Engineer: What is the target?

Analyst: A bacterial O-acetyl-ADP-ribose deacetylase. The site is an exposed strand, the loop leading into it and the neighbouring helices.

Engineer: The target sequence is: MLEACRRLGGCPTGEARLTEGYLLPARYVIHTVGPVWQGGDCGEPALLAACYRNSLALAARQGVASIAFPAISCGVYGYPLEAACALAVTTLRHWLSGCDHPLLEVRLVAFDALALRAYQRALEA

The starting antibody Fv is: VH: QVHLVQSGAEVKEPGSSVTVSCKASGGSFRNSYFSWVRQAPGQGLEWMGGILLLLGIATSAQRFQGRVTFTADESTTTVYMDLSSLRSDDTAVYYCARKEQHRDGGIILTLAGPLDSWGQGTLVTVSS VL: EIVMTQSPATLSLSSGERATLSCRASRSVNNVLAWYQQKPGQAPRLLIYDASKRATGFSARFAGSGSGTEFTLTISSLQSEDSAIYYCQQLIRPSSWTFGQGTKVEIK

Predicted starting complex, target first:
Amino acid sequence: MLEACRRLGGCPTGEARLTEGYLLPARYVIHTVGPVWQGGDCGEPALLAACYRNSLALAARQGVASIAFPAISCGVYGYPLEAACALAVTTLRHWLSGCDHPLLEVRLVAFDALALRAYQRALEA
Amino acid sequence: QVHLVQSGAEVKEPGSSVTVSCKASGGSFRNSYFSWVRQAPGQGLEWMGGILLLLGIATSAQRFQGRVTFTADESTTTVYMDLSSLRSDDTAVYYCARKEQHRDGGIILTLAGPLDSWGQGTLVTVSS
Amino acid sequence: EIVMTQSPATLSLSSGERATLSCRASRSVNNVLAWYQQKPGQAPRLLIYDASKRATGFSARFAGSGSGTEFTLTISSLQSEDSAIYYCQQLIRPSSWTFGQGTKVEIK
């Protein structure tokens, strides 16, 4: 089974880095740094979209079949949850339809009921 | 009970078009990937393409050169395959198939995967 | 395109014998491989996924193995209801899925 999990660390905002997942349940860990929310006029939507795109690109280059994402930037970083989930879904739609890739499964991990509802609403749109 | 029920057999003229419908019941229609596979008489299976409803992404095999279109109607839980410019070598049984996935703790978007439910097949005969 | 080649084309065995079906990919497909069983006049049924995981409704007599380019389906004690054509399918690239040409299993 091929999986990739992501963790933040060690890279510029919007970029992603891949390491081995040695002791984790996933084969690889993708590190990406989401934007800190400053009102929406500091390029935060573009940087958040870049986190998803760059993580997908790393996963695809590695040939993995599945990837899981948290709601990037929605905790302490303060990105509004509804907007972040909508942007994640939009970015996934665009990226997944625009290139040949090995992914069979994308998981949007929701750690609470509010996040789950926000993803569901974004997918229904 | 049957989960995917397809429209009936058709006899078509070369150059015409056909629409095969596939009504799904049970499971989550919108959270499914639907695929179409055909089988010419006495031949093996040939993947034609599919549609991921949740993201609105459709993929077709290059062999069909834009002759095939996949659509869906959520209100009737029905997916459609439209194949145009029919040729005699399009004579085949056309299957719809589904991959459904659900898991706790998040949303799983199954983009493609092993096809665990199949319709009964629709014979399309393209005669001269 | 990844070409899937199955052998033998036909496997004729007595009831109770062990059947071994081979599937070879032209390029690595890792473990992203499925097997389907198709009986005459019926739609295919998913038998094995992820190279080795058995689908619901099939007995432990069916086992899949392999990775990369070489895969095997084994039926440990062949029964009359196992007469069918078996297809392998690579699933590693969503835009280019391909099936093997099939192996027909017959009971003598």

Analyst: Numbering is sequential along each chain, and residues without a VH or VL label belong to the target. All structures and outcomes here are computed, not measured in a lab.

Engineer: Does affinity gain from asparagine in place of VH Leu109, histidine in place of VH Leu111 and tyrosine in place of VL Ser95?

Analyst: No, predicted affinity falls. In the parent sequence, both CDR-H3 leucines make backbone hydrogen bonds to the target, VH Leu109 packing against Val106 and Leu123, and VH Leu111 against Leu96, Leu103 and Leu104. VL Ser95 hydrogen-bonds to Asp100. The mutant has no reliable pose; polar groups may suit this greasy surface poorly.

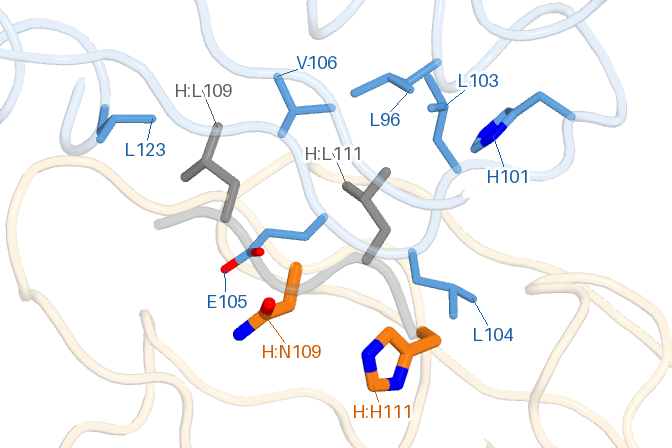
VH Asn109 and VH His111 near Leu96, Leu103, Leu104 and Val106, with old side chains gray, new ones orange and target residues blue. These views use one predicted model apiece and draw its polar contacts as dashes; the discussion ignores those that don't recur across predictions.

Engineer: Do glutamine in place of VH Leu54, tyrosine in place of VL Asn31 and valine in place of VL Ser95 weaken or strengthen binding?

Analyst: They weaken predicted binding, leaving the pose uncertain. VL Asn31 has no stable contact to lose, but VH Leu54, in CDR-H2, rests against Leu123, and valine lacks the hydroxyl that VL Ser95 offers Asp100. Either could matter.

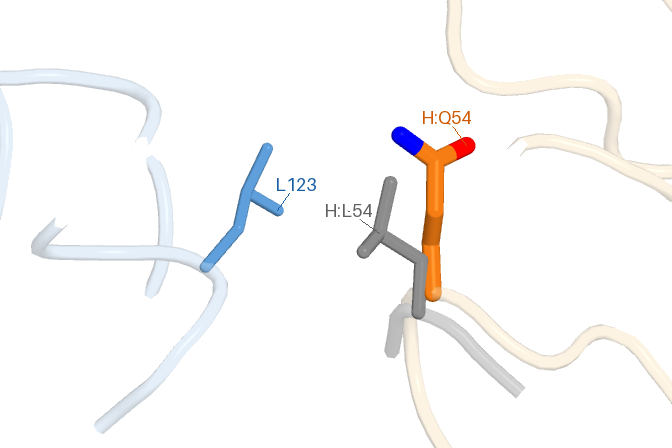
VH Gln54 beside Leu123.

Engineer: True or false: with valine in place of VL Ile92, binding falls below that of the parent sequence.

Analyst: False; it is predicted to bind about as well. Either side chain only grazes Pro102 from CDR-L3, so one carbon fewer probably matters little. The parent sequence stays.

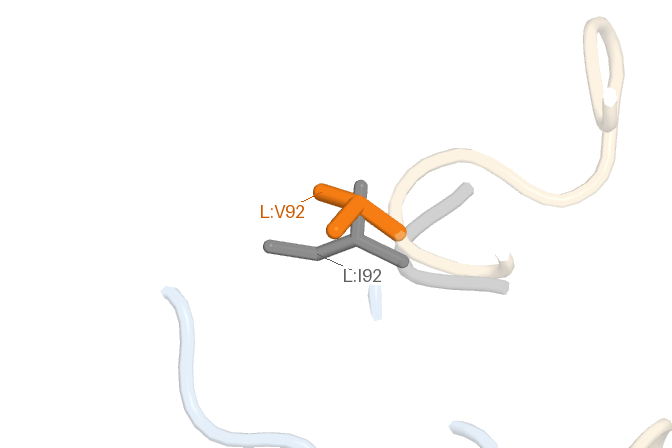
VL Val92, with no target residue close enough to draw.

Engineer: What's the likely effect of lysine in place of VH Gln101?

Analyst: Likely no real change. Neither residue holds a contact from this CDR-H3 position. Elsewhere, VH Leu111 gains packing against Glu105 and VL Asn30 a hydrogen bond to the Gly63 backbone, without evident benefit. The change isn't kept.

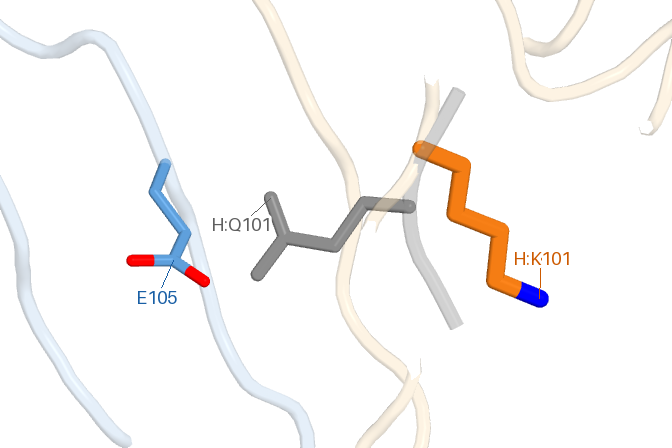
VH Lys101 near Glu105.

Engineer: Is binding worse with lysine in place of VH Ile108, tyrosine in place of VH Leu111 and glutamine in place of VL Asn31?

Analyst: Yes, it is predicted to be worse, with no dependable pose. VH Ile108 normally lies across Glu105 and Arg107, where lysine might meet repulsion as well as attraction. Tyrosine may be too bulky for the VH Leu111 site, though the changes can't be separated.

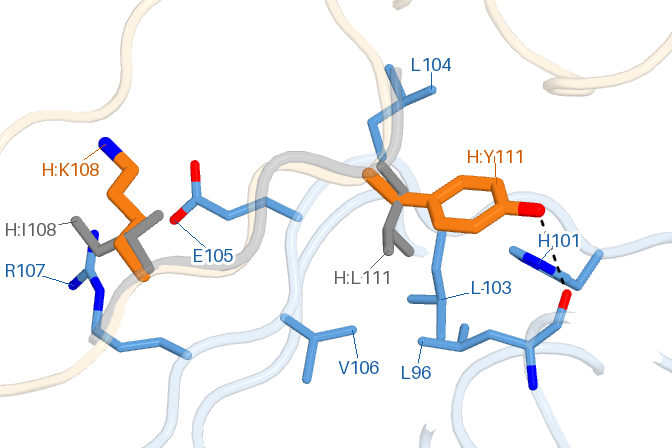
VH Lys108 and VH Tyr111 near Leu96, Leu104, Glu105 and Arg107.

Engineer: Would glutamate in place of VH Leu109, alanine in place of VH Leu111 and phenylalanine in place of VL Asn30 alter binding?

Analyst: Yes, modelled binding is weaker, and the pose is unresolved. Glutamate would bring charge against Val106, while alanine would underfill the space beside Leu96 and Leu103. VL Asn30 only brushes Gly63, so I suspect the missing leucines.

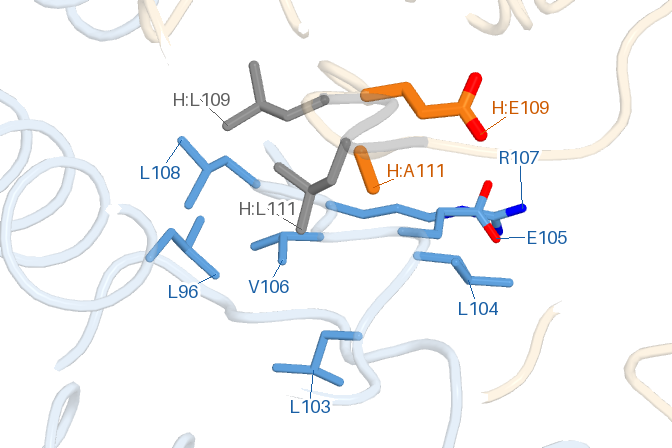
VH Glu109 and VH Ala111 near Leu96, Leu103, Val106 and Leu108.

Engineer: Does affinity gain from glutamate in place of VH Asp116, tyrosine in place of VL Val32 and isoleucine in place of VL Leu91?

Analyst: Yes, predicted affinity improves greatly, and this becomes the parent sequence. Where valine only skims Leu104, VL Tyr32 in CDR-L1 packs against both Leu104 and Ala65. VL Arg93 gains a salt bridge to Asp100 and VL Pro94 reaches Leu104, though VH Leu55 slips off the target's Arg93. VH Glu116 makes no lasting contact, and VL Ile91 stays marginal. The larger ring filling a gap is a plausible cause, but no mutant isolates it.

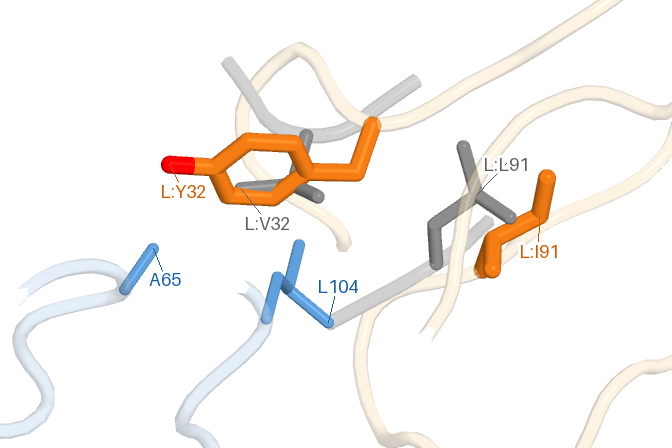
VL Tyr32 and VL Ile91, with Ala65 and Leu104.

Engineer: Do glutamate in place of VH Asp104 and valine in place of VL Arg93 weaken or strengthen binding?

Analyst: They weaken predicted binding sharply, and no pose is trustworthy. VH Asp104 is only just in reach of Arg107, whereas VL Arg93 pairs with Asp100, hydrogen-bonds to the His101 backbone and packs against His101 and Pro102. Valine has neither that charge nor that reach, making it the likelier cause.

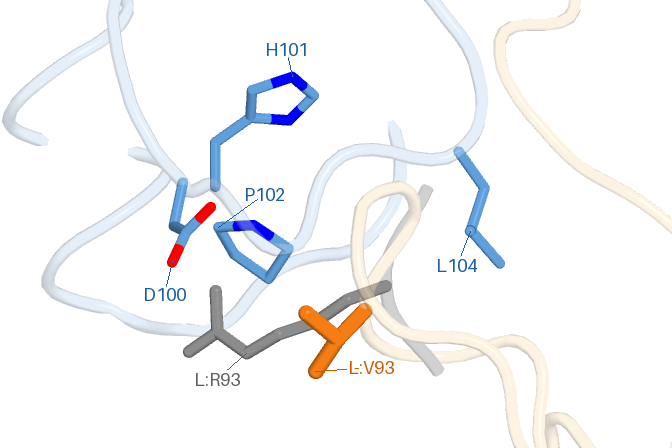
VL Val93 near Asp100, His101 and Pro102.

Engineer: True or false: with isoleucine in place of VH Leu109, binding falls below that of the parent sequence.

Analyst: False; it is predicted to bind better, and the change is kept. The backbone hydrogen bond to Val106 persists, though packing there drops away in this model. VH Leu55 returns to the target's Arg93, while VH Arg30 comes near that like charge. The contacts don't clearly explain the gain; isoleucine's preference for strand conformations may help.

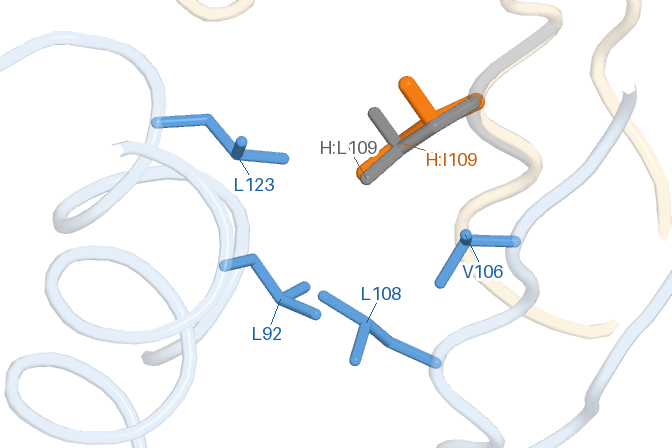
VH Ile109 among Leu92, Val106, Leu108 and Leu123.

Engineer: What's the likely effect of glutamine in place of VH Arg103 and serine in place of VL Asn31?

Analyst: Likely a gain in binding, so both enter the parent sequence. The arginine only brushes Gln120, and neither new residue holds a contact. The benefit may be indirect: VH Ile107 now packs against Leu108, and VH Arg30 no longer crowds the target's Arg93.

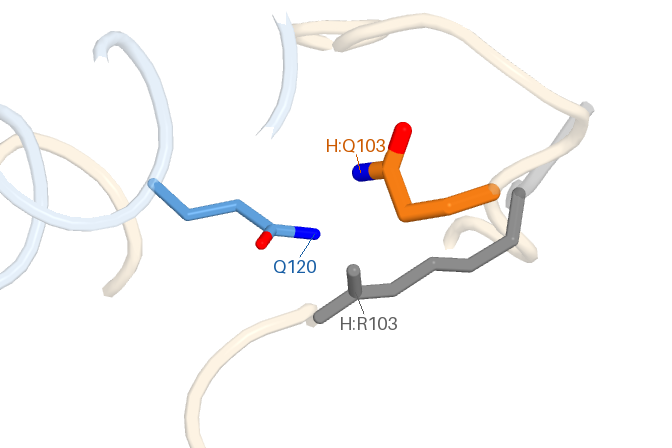
VH Gln103 near Gln120.

Engineer: Is binding worse with glycine in place of VH Asp104 and leucine in place of VL Trp97?

Analyst: Yes, it is predicted to be worse. In the current parent sequence, VH Asp104 forms a salt bridge with Arg107. Glycine removes it, and VH Ile107 loses Leu108 and Tyr119, perhaps because the loop loosens. Neither residue at VL position 97 engages the target, though tryptophan could support the loops.

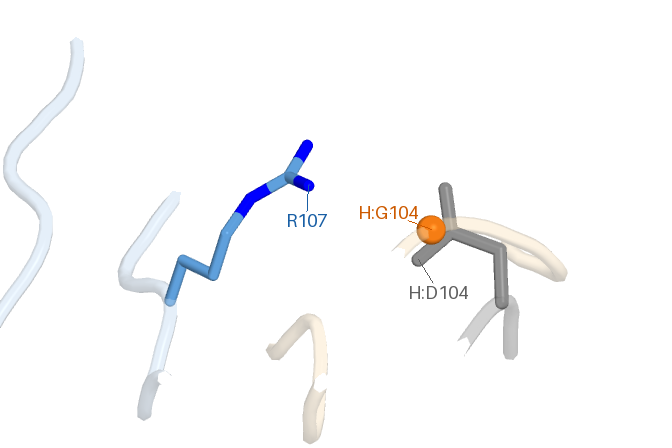
VH Gly104 near Arg107.

Engineer: Would aspartate in place of VH Leu54 and glycine in place of VL Ser95 alter binding?

Analyst: Yes, modelled binding is much weaker. Aspartate trades packing against Leu123 for glancing contact with it and the target's Arg93, and glycine gives up the hydrogen bond to Asp100. VH Ile107, VH Ile109 and VL Arg93 also lose packing, suggesting that the disruption spreads.

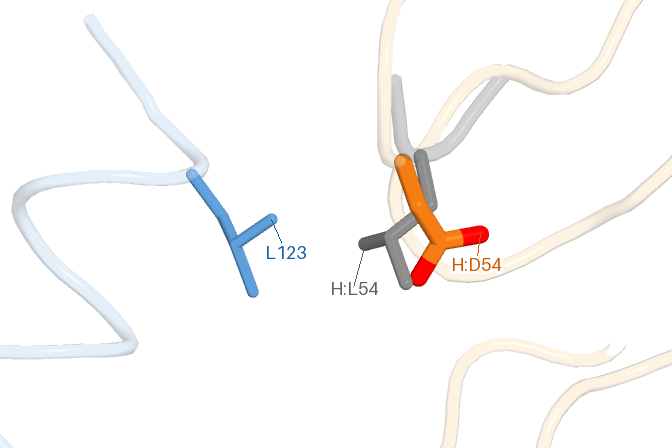
VH Asp54 beside Leu123.

Engineer: Is lysine in place of VH Ile107 a gain-of-affinity change?

Analyst: No, it greatly reduces predicted affinity. Isoleucine nestles among Leu108, Leu116, Tyr119 and Leu123. Lysine keeps the backbone hydrogen bond to Leu108 and reaches Gln120, but stops packing against Leu108 and Tyr119. This hydrophobic pocket probably accommodates charge badly.

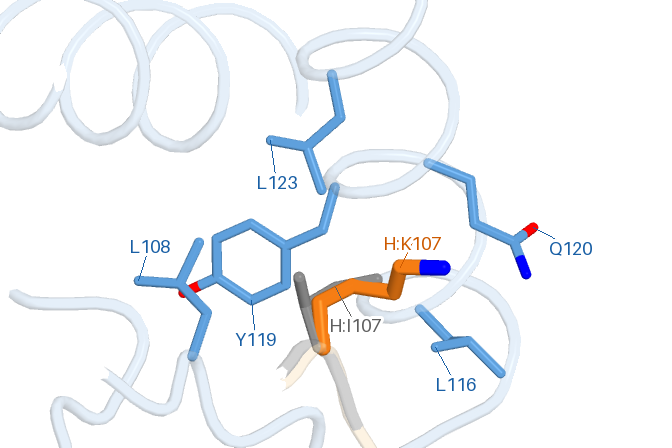
VH Lys107 among Leu108, Leu116, Tyr119, Gln120 and Leu123.

Engineer: Do leucine in place of VH Ile107, alanine in place of VL Ile92 and asparagine in place of VL Arg93 weaken or strengthen binding?

Analyst: They weaken predicted binding greatly. Leucine keeps most contacts, exchanging Leu108 packing for Gln120, and VL position 92 remains peripheral. Asparagine loses the Asp100 salt bridge and the packing against His101 and Pro102, while VL Pro94 leaves Leu103. The missing arginine may dominate, but leucine's shape could contribute.

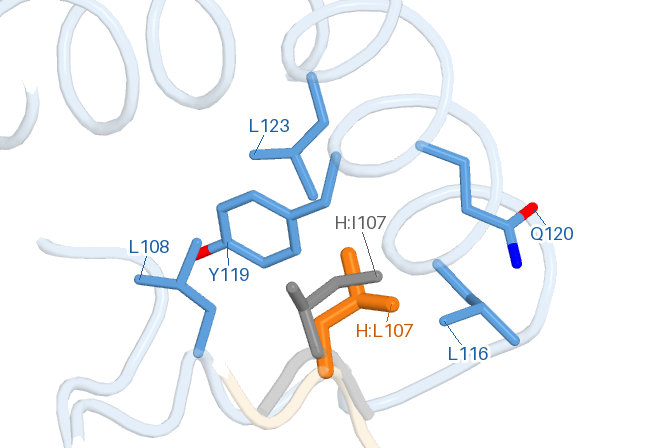
VH Leu107 among Leu108, Leu116, Tyr119, Gln120 and Leu123.

Engineer: True or false: with aspartate in place of VH Leu55 and leucine in place of VL Tyr32, binding falls below that of the parent sequence.

Analyst: True; predicted binding is far poorer, with no convincing pose. VH Leu55 normally packs against the target's Arg93 and hydrogen-bonds to it through its backbone. Aspartate offers an opposite charge but little packing surface, and leucine may not span Ala65 and Leu104 as VL Tyr32 does.

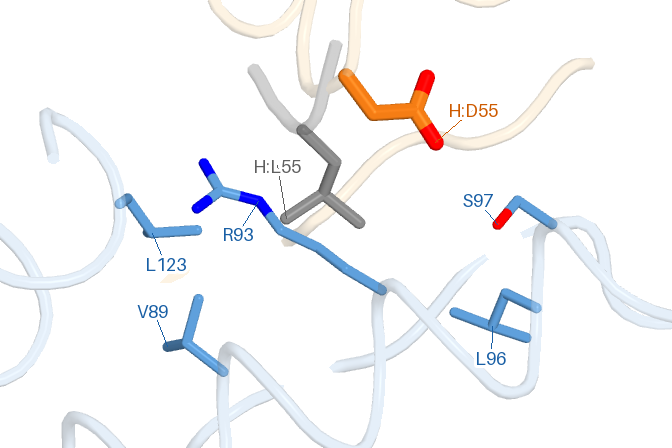
VH Asp55 near the target's Val89, Arg93 and Leu96.

Engineer: What's the likely effect of valine in place of VH Leu54 and threonine in place of VH Ile108?

Analyst: Likely a loss in binding. Valine retains Leu123 and takes over the backbone hydrogen bond to the target's Arg93 from VH Leu55. Threonine keeps Glu105 but loses Arg107, VH Ile109 loses its packing against Val106, and VH Arg30 again nears the target's Arg93. The smaller side chains may fit less snugly.

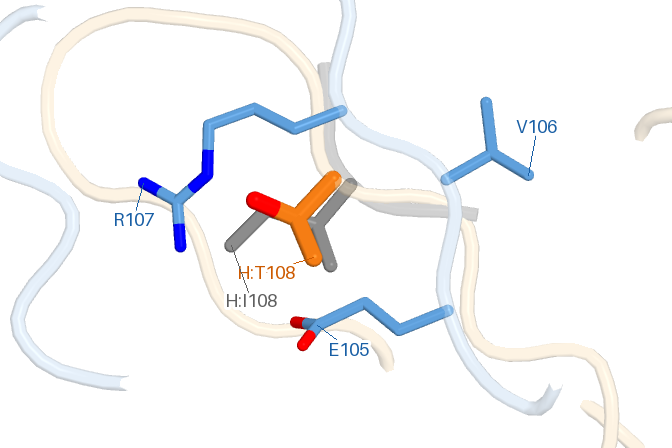
VH Thr108 beside Glu105, Val106 and Arg107.

Engineer: Which design comes out best?

Analyst: The one carrying VH Gln103, VH Ile109, VH Glu116, VL Ser31, VL Tyr32 and VL Ile91. It is predicted to bind far better than the start: VH: QVHLVQSGAEVKEPGSSVTVSCKASGGSFRNSYFSWVRQAPGQGLEWMGGILLLLGIATSAQRFQGRVTFTADESTTTVYMDLSSLRSDDTAVYYCARKEQHQDGGIIITLAGPLESWGQGTLVTVSS VL: EIVMTQSPATLSLSSGERATLSCRASRSVNSYLAWYQQKPGQAPRLLIYDASKRATGFSARFAGSGSGTEFTLTISSLQSEDSAIYYCQQIIRPSSWTFGQGTKVEIK

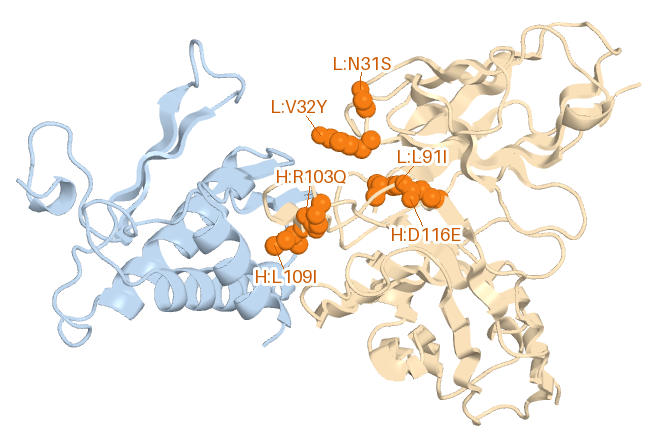
The final complex, target pale blue and binder pale orange, with changed side chains as orange spheres.

Engineer: What does this target want from a binder?

Analyst: The predictions favor a CDR-H3 that pairs its backbone with Leu104, Val106 and Leu108 and presents aliphatic side chains: isoleucine at VH positions 107, 108 and 109, and VH Leu111. VH Leu54, VH Leu55 and VH Ile57 cover the adjoining helices, and VL Tyr32 spans Ala65 and Leu104.

Around that core, they favor matched polar partners: VH Asp104 for Arg107, and VL Arg93 and VL Ser95 for Asp100. They disfavor charging or shrinking the hydrophobic anchors and removing those partners, although only VH positions 107 and 109 among these are tested alone.